# Fitting a minibinder to a protein acetyllysine N-acetyltransferase

The target is a protein acetyllysine N-acetyltransferase, or possibly one domain of it. Its site combines exposed helices with neighbouring loops.

Target sequence: MSLKPEELLNFIKESGLLVILTGAGMSAESGIPTFRGEEGYWKVGSKHYHPQEMATLSMFSRVPYEVWKWYLYRRETCNQVQPNSGHIVLGEMEKKLKDRFLLITQNVDGLHIRAGNSRKRTYEIHGNINRMRCSEECSRETFPIPVNLQWKDKEREFSREEKNLLVCPLCGKMARPHILWFDECYNELYYKFESSLSAADKLDLLIVIGTTGTTTLPYRIITGVMNRGKPFIVIDPYENDVTELAKQYNKGCHLQHKSGEILPEIYKIMNER

Starting binder, 74 residues: MERLKKLYEELMKSGPDEPVSLSDLIRLFDEYSIYLEEKNGFGDAREALRKLVKALKLRRKGKPKEETLSVFFE

In silico complex, binder last:
Amino acid sequence: MSLKPEELLNFIKESGLLVILTGAGMSAESGIPTFRGEEGYWKVGSKHYHPQEMATLSMFSRVPYEVWKWYLYRRETCNQVQPNSGHIVLGEMEKKLKDRFLLITQNVDGLHIRAGNSRKRTYEIHGNINRMRCSEECSRETFPIPVNLQWKDKEREFSREEKNLLVCPLCGKMARPHILWFDECYNELYYKFESSLSAADKLDLLIVIGTTGTTTLPYRIITGVMNRGKPFIVIDPYENDVTELAKQYNKGCHLQHKSGEILPEIYKIMNER
Amino acid sequence: MERLKKLYEELMKSGPDEPVSLSDLIRLFDEYSIYLEEKNGFGDAREALRKLVKALKLRRKGKPKEETLSVFFE
Repeated sequence: MSLKPEELLNFIKESGLLVILTGAGMSAESGIPTFRGEEGYWKVGSKHYHPQEMATLSMFSRVPYEVWKWYLYRRETCNQVQPNSGHIVLGEMEKKLKDRFLLITQNVDGLHIRAGNSRKRTYEIHGNINRMRCSEECSRETFPIPVNLQWKDKEREFSREEKNLLVCPLCGKMARPHILWFDECYNELYYKFESSLSAADKLDLLIVIGTTGTTTLPYRIITGVMNRGKPFIVIDPYENDVTELAKQYNKGCHLQHKSGEILPEIYKIMNER
Repeated sequence: MERLKKLYEELMKSGPDEPVSLSDLIRLFDEYSIYLEEKNGFGDAREALRKLVKALKLRRKGKPKEETLSVFFE
């Protein structure tokens, strides 16, 4: 028997660990492009490539500066949008719940941090578009992308000076975007793999927002919750395989709304006595 | 794939005509998803999720464990 949303939310008022899992749908509410149409294609020489082809270690190995241009272009787009009311509410939830709150995000745009969530309680499991790291992994460090690398023109080439900025500050070898690529695997060091699965084992409520679920760690978080008999809520204005998963689970619930609409209402319920 | 088949065979040792427990279904799904991630990287989870949803629907209908779990071997 499926629990009603009000019953699930009472869990948070009393005690327990709340984990939020966010995906591309939440960023799309702020205006971040999904890059699925022609606007997502990237020209390299005479060919055009899909994001799934550009976001690979394979492509980076062949044409590293084209991959860098693509990410710098995406970074500029991300930096031009603002967090929405859903992002702001998640920041407020963390302030209220403190260590009883954990945010796990598939998004690389940094909007959660800009909206007030802490780096300590935010796991960026696919990386961060504003960070870079050594492509040879000479250290475990990530670094900010240098401030004078702004990229608005797809046709412009890097100068030698700009290329010299795209290096590891520690060893001088090429830097890469701090992004998990489609032909790579999760790990704990960069992407909080074990920590995310541990959170799924310990949580009392999972709220899943705006993910259609094409990647494996989010699904393993959800199934870990189901295996422990814990409730989860899916917030998505559309039906998809993740919302169907919630319908098939007796402690699952789908709230068919945009996150910016329903998260403020959930927060009001959390604050009621 | 060999870990996935080994787990399937272990699960089939008891009550193959009865519905699978949610816990056992999740155990098999976890092995399947690990196999896919090792084979294809993190970005190829759509097939696994669709199979899980199909298996959950069969389980909810009370189908035999064999019918439900065989979804992961199609």

All structures and binding changes here are computed, and none is confirmed by measurement. Each step alters the binder and is compared with the reference, the best design so far.

## The helical face

Step 1. Is predicted binding preserved, improved or reduced by S33Y+L49M+L56S? Binder S33 grazes target T216 and R220, L49 rests on target Y219, D241, V242 and L245, and L56 meets target M226 and Q248.

Result: Greatly reduced. No reliable bound structure emerges, so contacts cannot identify the cause.

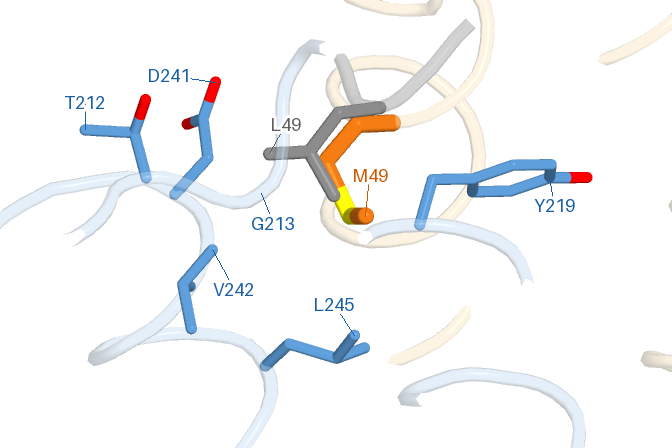
L49M near target Y219, D241, V242 and L245, with the old side chain gray, the new one orange and target residues blue. Only one of the repeated predictions is pictured each time, with dashes for its possible hydrogen bonds; a bond that most other predictions lack is treated as absent in the text.

Step 2. Is I26Y+L49R+V53K a predicted improvement? Besides L49, it replaces binder I26, against target T223 and N227, and V53, against target E244 and L245.

Result: No, a large step backward. The binder again cannot be placed confidently. Putting charges into hydrophobic packing positions may contribute.

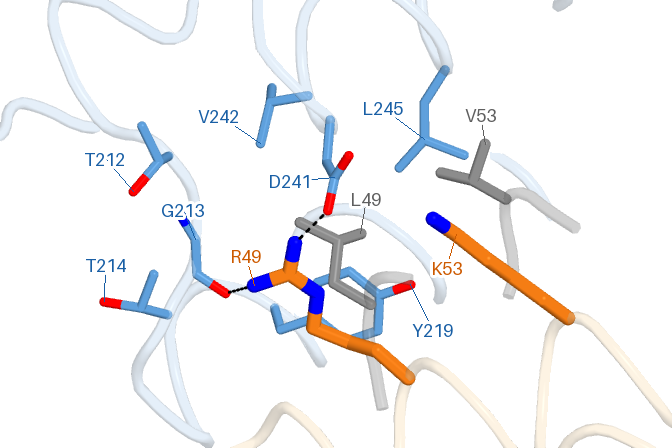
L49R+V53K near target Y219, D241, V242 and L245.

## The binder loop and helix 3

Step 3. Is F42K+A45F+P64S expected to be enhancing, neutral or detrimental? Binder F42 contacts target H126, L180, W181, F182, Y186 and T215, with backbone hydrogen bonds to E184 and T216. Binder A45 nestles against target T214, T215, T216 and Y219, while P64 has no steady partner.

Result: Detrimental. K42 bonds to the target W181 backbone but packs less extensively, and the backbone bonds from positions 42 and 45 disappear. Those losses plausibly contribute.

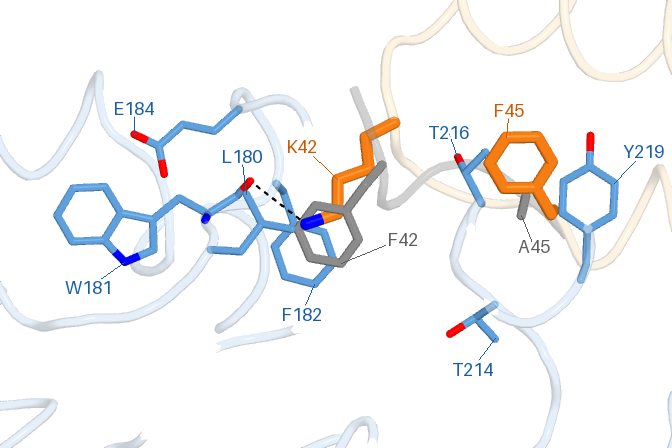
F42K+A45F near target W181, F182, T214 and Y219.

Step 4. Does F29Y+G43I+R46T retain less predicted affinity? Binder F29 lies on target T223, G43 skims target F182, T214 and T215, and R46 leans on target T214.

Result: Yes, less. Y29 keeps its contact and I43 reaches target F182, but T46 hardly engages, and binder F42 loses its bond to target E184. Replacing flexible glycine may strain the loop, though its effect is not isolated.

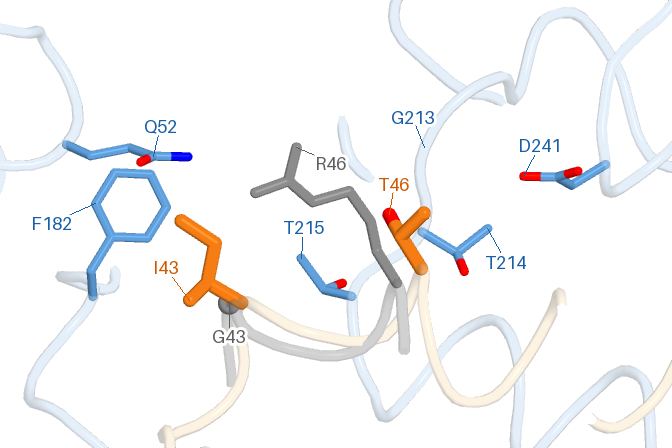
G43I+R46T near target F182, T214 and D241.

Step 5. Does R60K improve or worsen modelled binding? Binder R60, on helix 3, hydrogen-bonds to the backbone of target K247 and Q248.

Result: Neither, so the reference stays. K60 only brushes those residues, suggesting that the bonds add little.

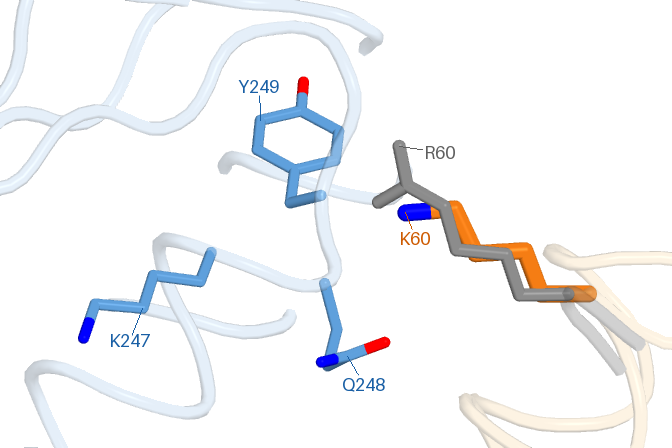
R60K near target K247 and Q248.

Step 6. Is predicted binding preserved, improved or reduced by F42V? The binder's aromatic ring lies among target loop residues including L180, W181, F182 and Y186.

Result: Greatly improved, and F42V enters the reference. V42 gives up target H126 and W181, picks up C185, and adds a backbone bond with F182 to those with E184 and T216. A compact, branched side chain probably lets the backbones pair more closely while still providing hydrophobic packing.

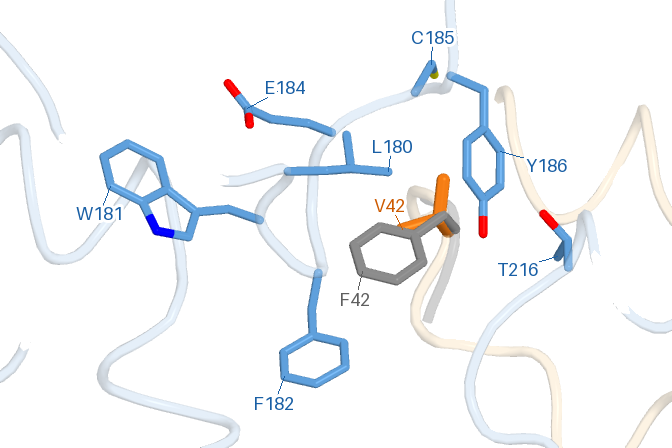
F42V near target L180, F182, E184, C185 and Y186.

## Helix 2 and the loop

Step 7. Is L28I a predicted improvement? Binder L28, on helix 2, has no steady target contact.

Result: No, it is on par and is not kept. I28 also stays clear of the target, which likely explains the tolerance.

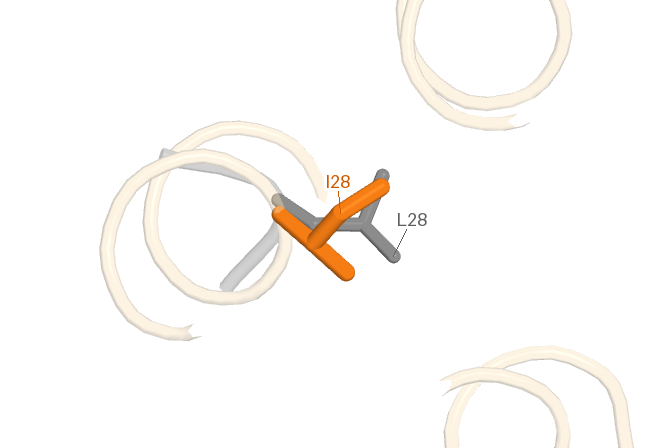
L28I, with no target residue close enough to draw.

Step 8. Is E37K+G41S+V42A expected to be enhancing, neutral or detrimental? Binder E37 touches target C185 and hydrogen-bonds to T216 and the Y186 backbone. Binder G41 grazes target F182, D183 and E184, next to the packed V42.

Result: Strongly detrimental. S41 gains a bond to target F182, but K37 loses the glutamate's bonds and approaches positively charged target R220. A42 keeps only its Y186 packing and T216 backbone bond. Repulsion and underfilling may both contribute.

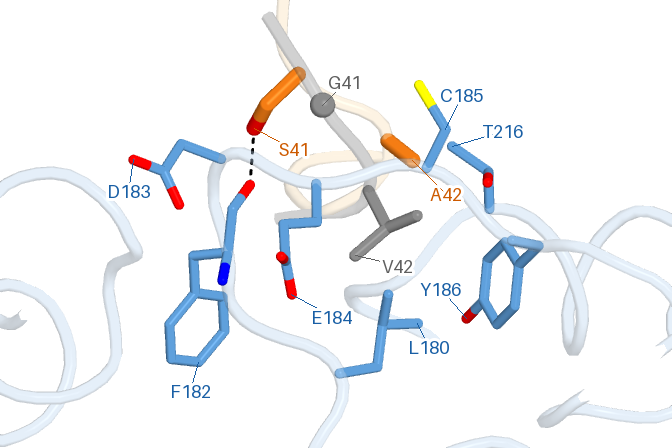
G41S+V42A near target F182, D183, E184 and Y186.

## Along helix 3

Step 9. Does R50N+L56M+K57Q retain less predicted affinity? Binder R50 and K57 form salt bridges with target D241 and E244 respectively, and L56 touches target M226 and Q248.

Result: Yes, less. Both bridges become ordinary hydrogen bonds, and M56 trades target M226 for L245. This acidic patch probably prefers positive partners, although the substitutions are not separated.

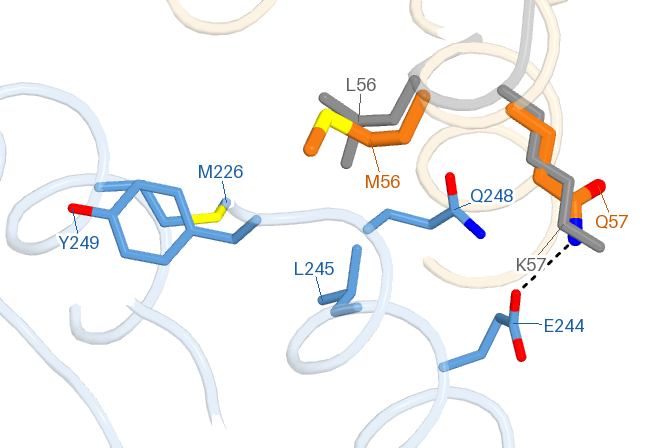
L56M+K57Q near target M226, E244, L245 and Q248.

Step 10. Does A45W improve or worsen modelled binding? Binder A45 sits against target T214, T215, T216 and Y219.

Result: It worsens it greatly. W45 keeps most of that packing and even adds hydrogen bonds, so its contacts do not explain the drop. Binder S33 and E37 lose contact with target R220 and C185 respectively, hinting that the bulky ring shifts the binder.

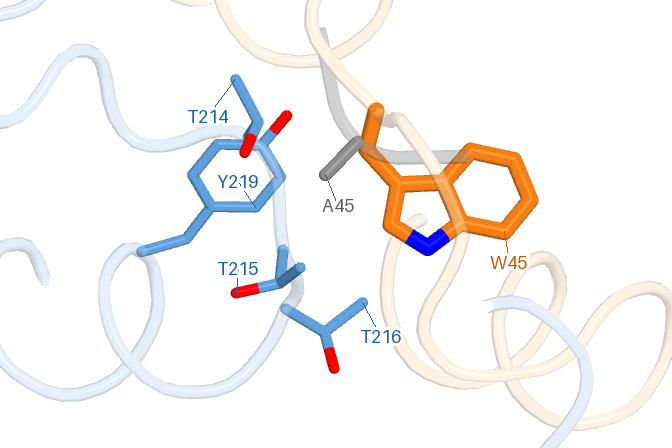
A45W near target T214, T215, T216 and Y219.

Step 11. Is predicted binding preserved, improved or reduced by D44H+L49A+R60K? Binder D44 grazes target T214, L49 spans target Y219, D241, V242 and L245, and R60 bonds to the target K247 backbone.

Result: Improved, and all three carry forward. H44 and K60 touch only lightly, and A49 keeps just target Y219. However, binder R46 gains a salt bridge with target D241, and R50 now packs against that aspartate. Alanine may make room for this approach, but no substitution can be credited individually.

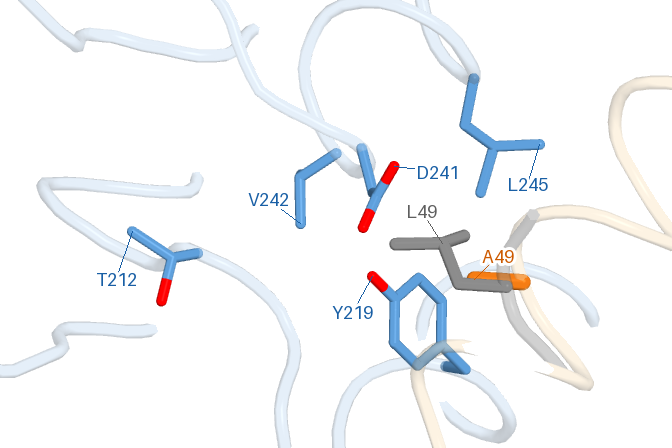
L49A near target Y219, D241, V242 and L245.

## Outer loop and helix contacts

Step 12. Is P64S a predicted improvement? Binder P64 lies in a loop without steady target contact.

Result: No, it is on par, and the reference stands. S64 finds no partner either, suggesting it contributed little to the loss in step 3.

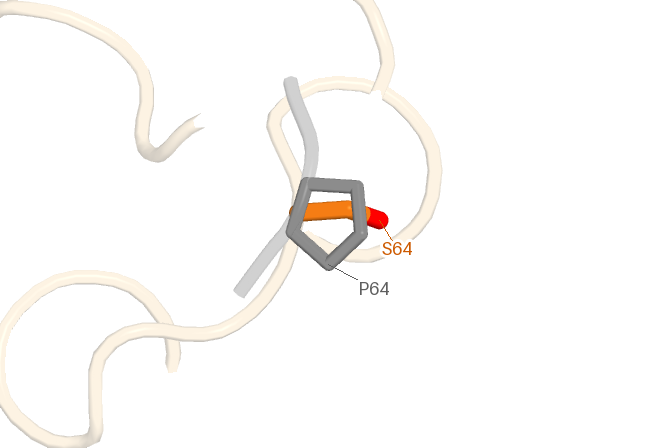
P64S, with no target residue close enough to draw.

Step 13. Is S33L expected to be enhancing, neutral or detrimental? Binder S33, on helix 2, only just reaches target T216 and R220.

Result: Enhancing, and S33L joins the reference. L33 packs against target T216, Y219 and R220, while binder H44 gains a backbone bond with target T214. Leucine probably fills space that serine leaves open, covering the tyrosine ring and the arginine's nonpolar stem.

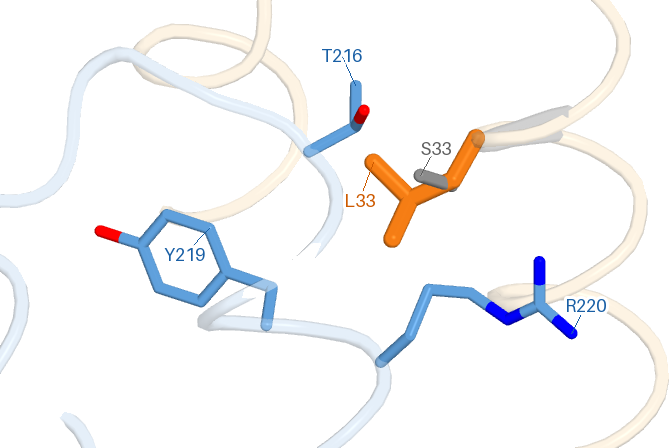
S33L near target T216, Y219 and R220.

Step 14. Does N40D retain less predicted affinity? Binder N40, on helix 2, skims target F182 and D183.

Result: No, about the same, and it is not adopted. D40 is equally peripheral, probably too loosely engaged for its charge to matter.

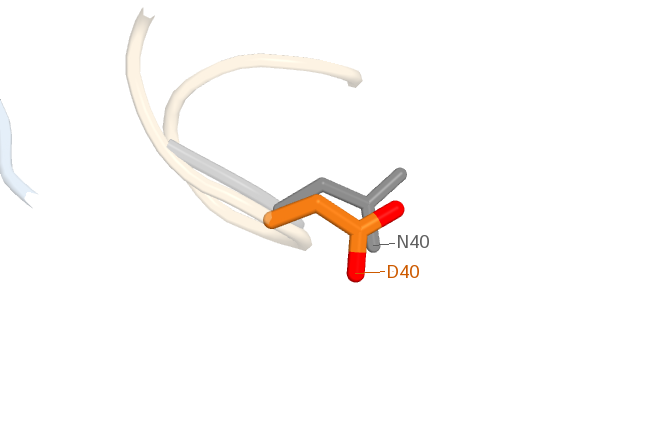
N40D, with no target residue close enough to draw.

Step 15. Does A49H improve or worsen modelled binding? Binder A49 touches only target Y219.

Result: It worsens it, so alanine stays. H49 hydrogen-bonds to target Y219 and the D241 backbone, but the binder loses the R50 salt bridge and the H44 backbone bond. The ring seems to displace more useful interactions than it supplies.

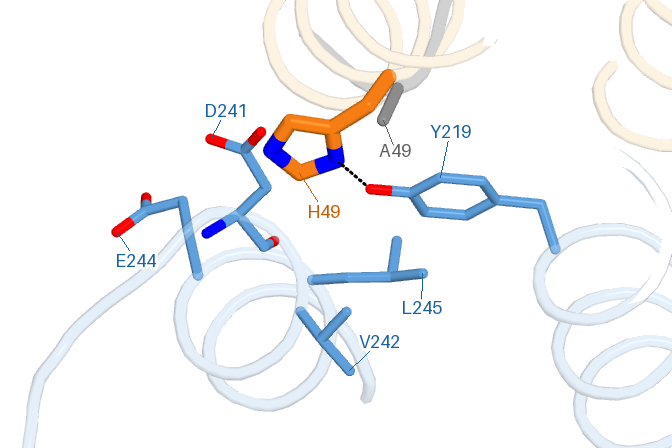
A49H near target Y219 and D241.

## What this target wants

The best design, from step 13, carries S33L+F42V+D44H+L49A+R60K. It has a confidently modelled interface and is predicted to bind far better than the start.

Final sequence: MERLKKLYEELMKSGPDEPVSLSDLIRLFDEYLIYLEEKNGVGHAREAARKLVKALKLRKKGKPKEETLSVFFE

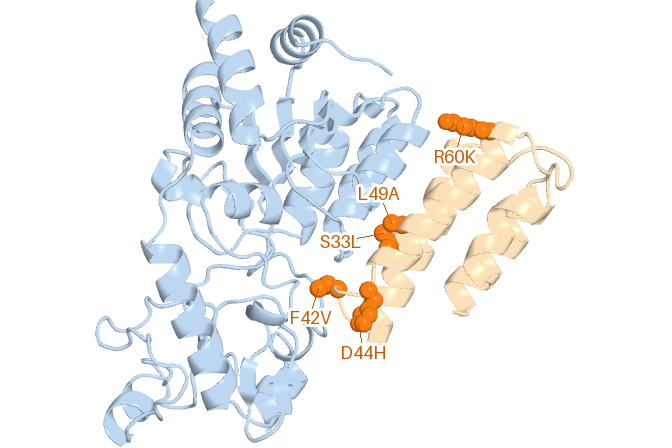
The final complex, with the target pale blue, the binder pale orange and side chains that differ from the start as orange spheres.

The predictions favor a binder loop that pairs backbone to backbone with target F182, E184, T214 and T216, with compact, hydrophobic valine at binder position 42. Around target Y219, they favor alanine at binder 45 and 49 and leucine at 33. Hydrophobic binder I26, F29, L52, V53 and L56 cover the target helices.

The preferred models also keep positive binder R46, R50 and K57 opposite target D241 and E244, and acidic binder E37 bonded to target T216 and Y186. Binder positions 28, 40, 60 and 64 tolerate the substitutions tried.

The predictions argue against bulky rings at binder 45 or 49 and, less certainly, against positive charge at 37, lysine or alanine at 42, and neutralizing the salt bridges.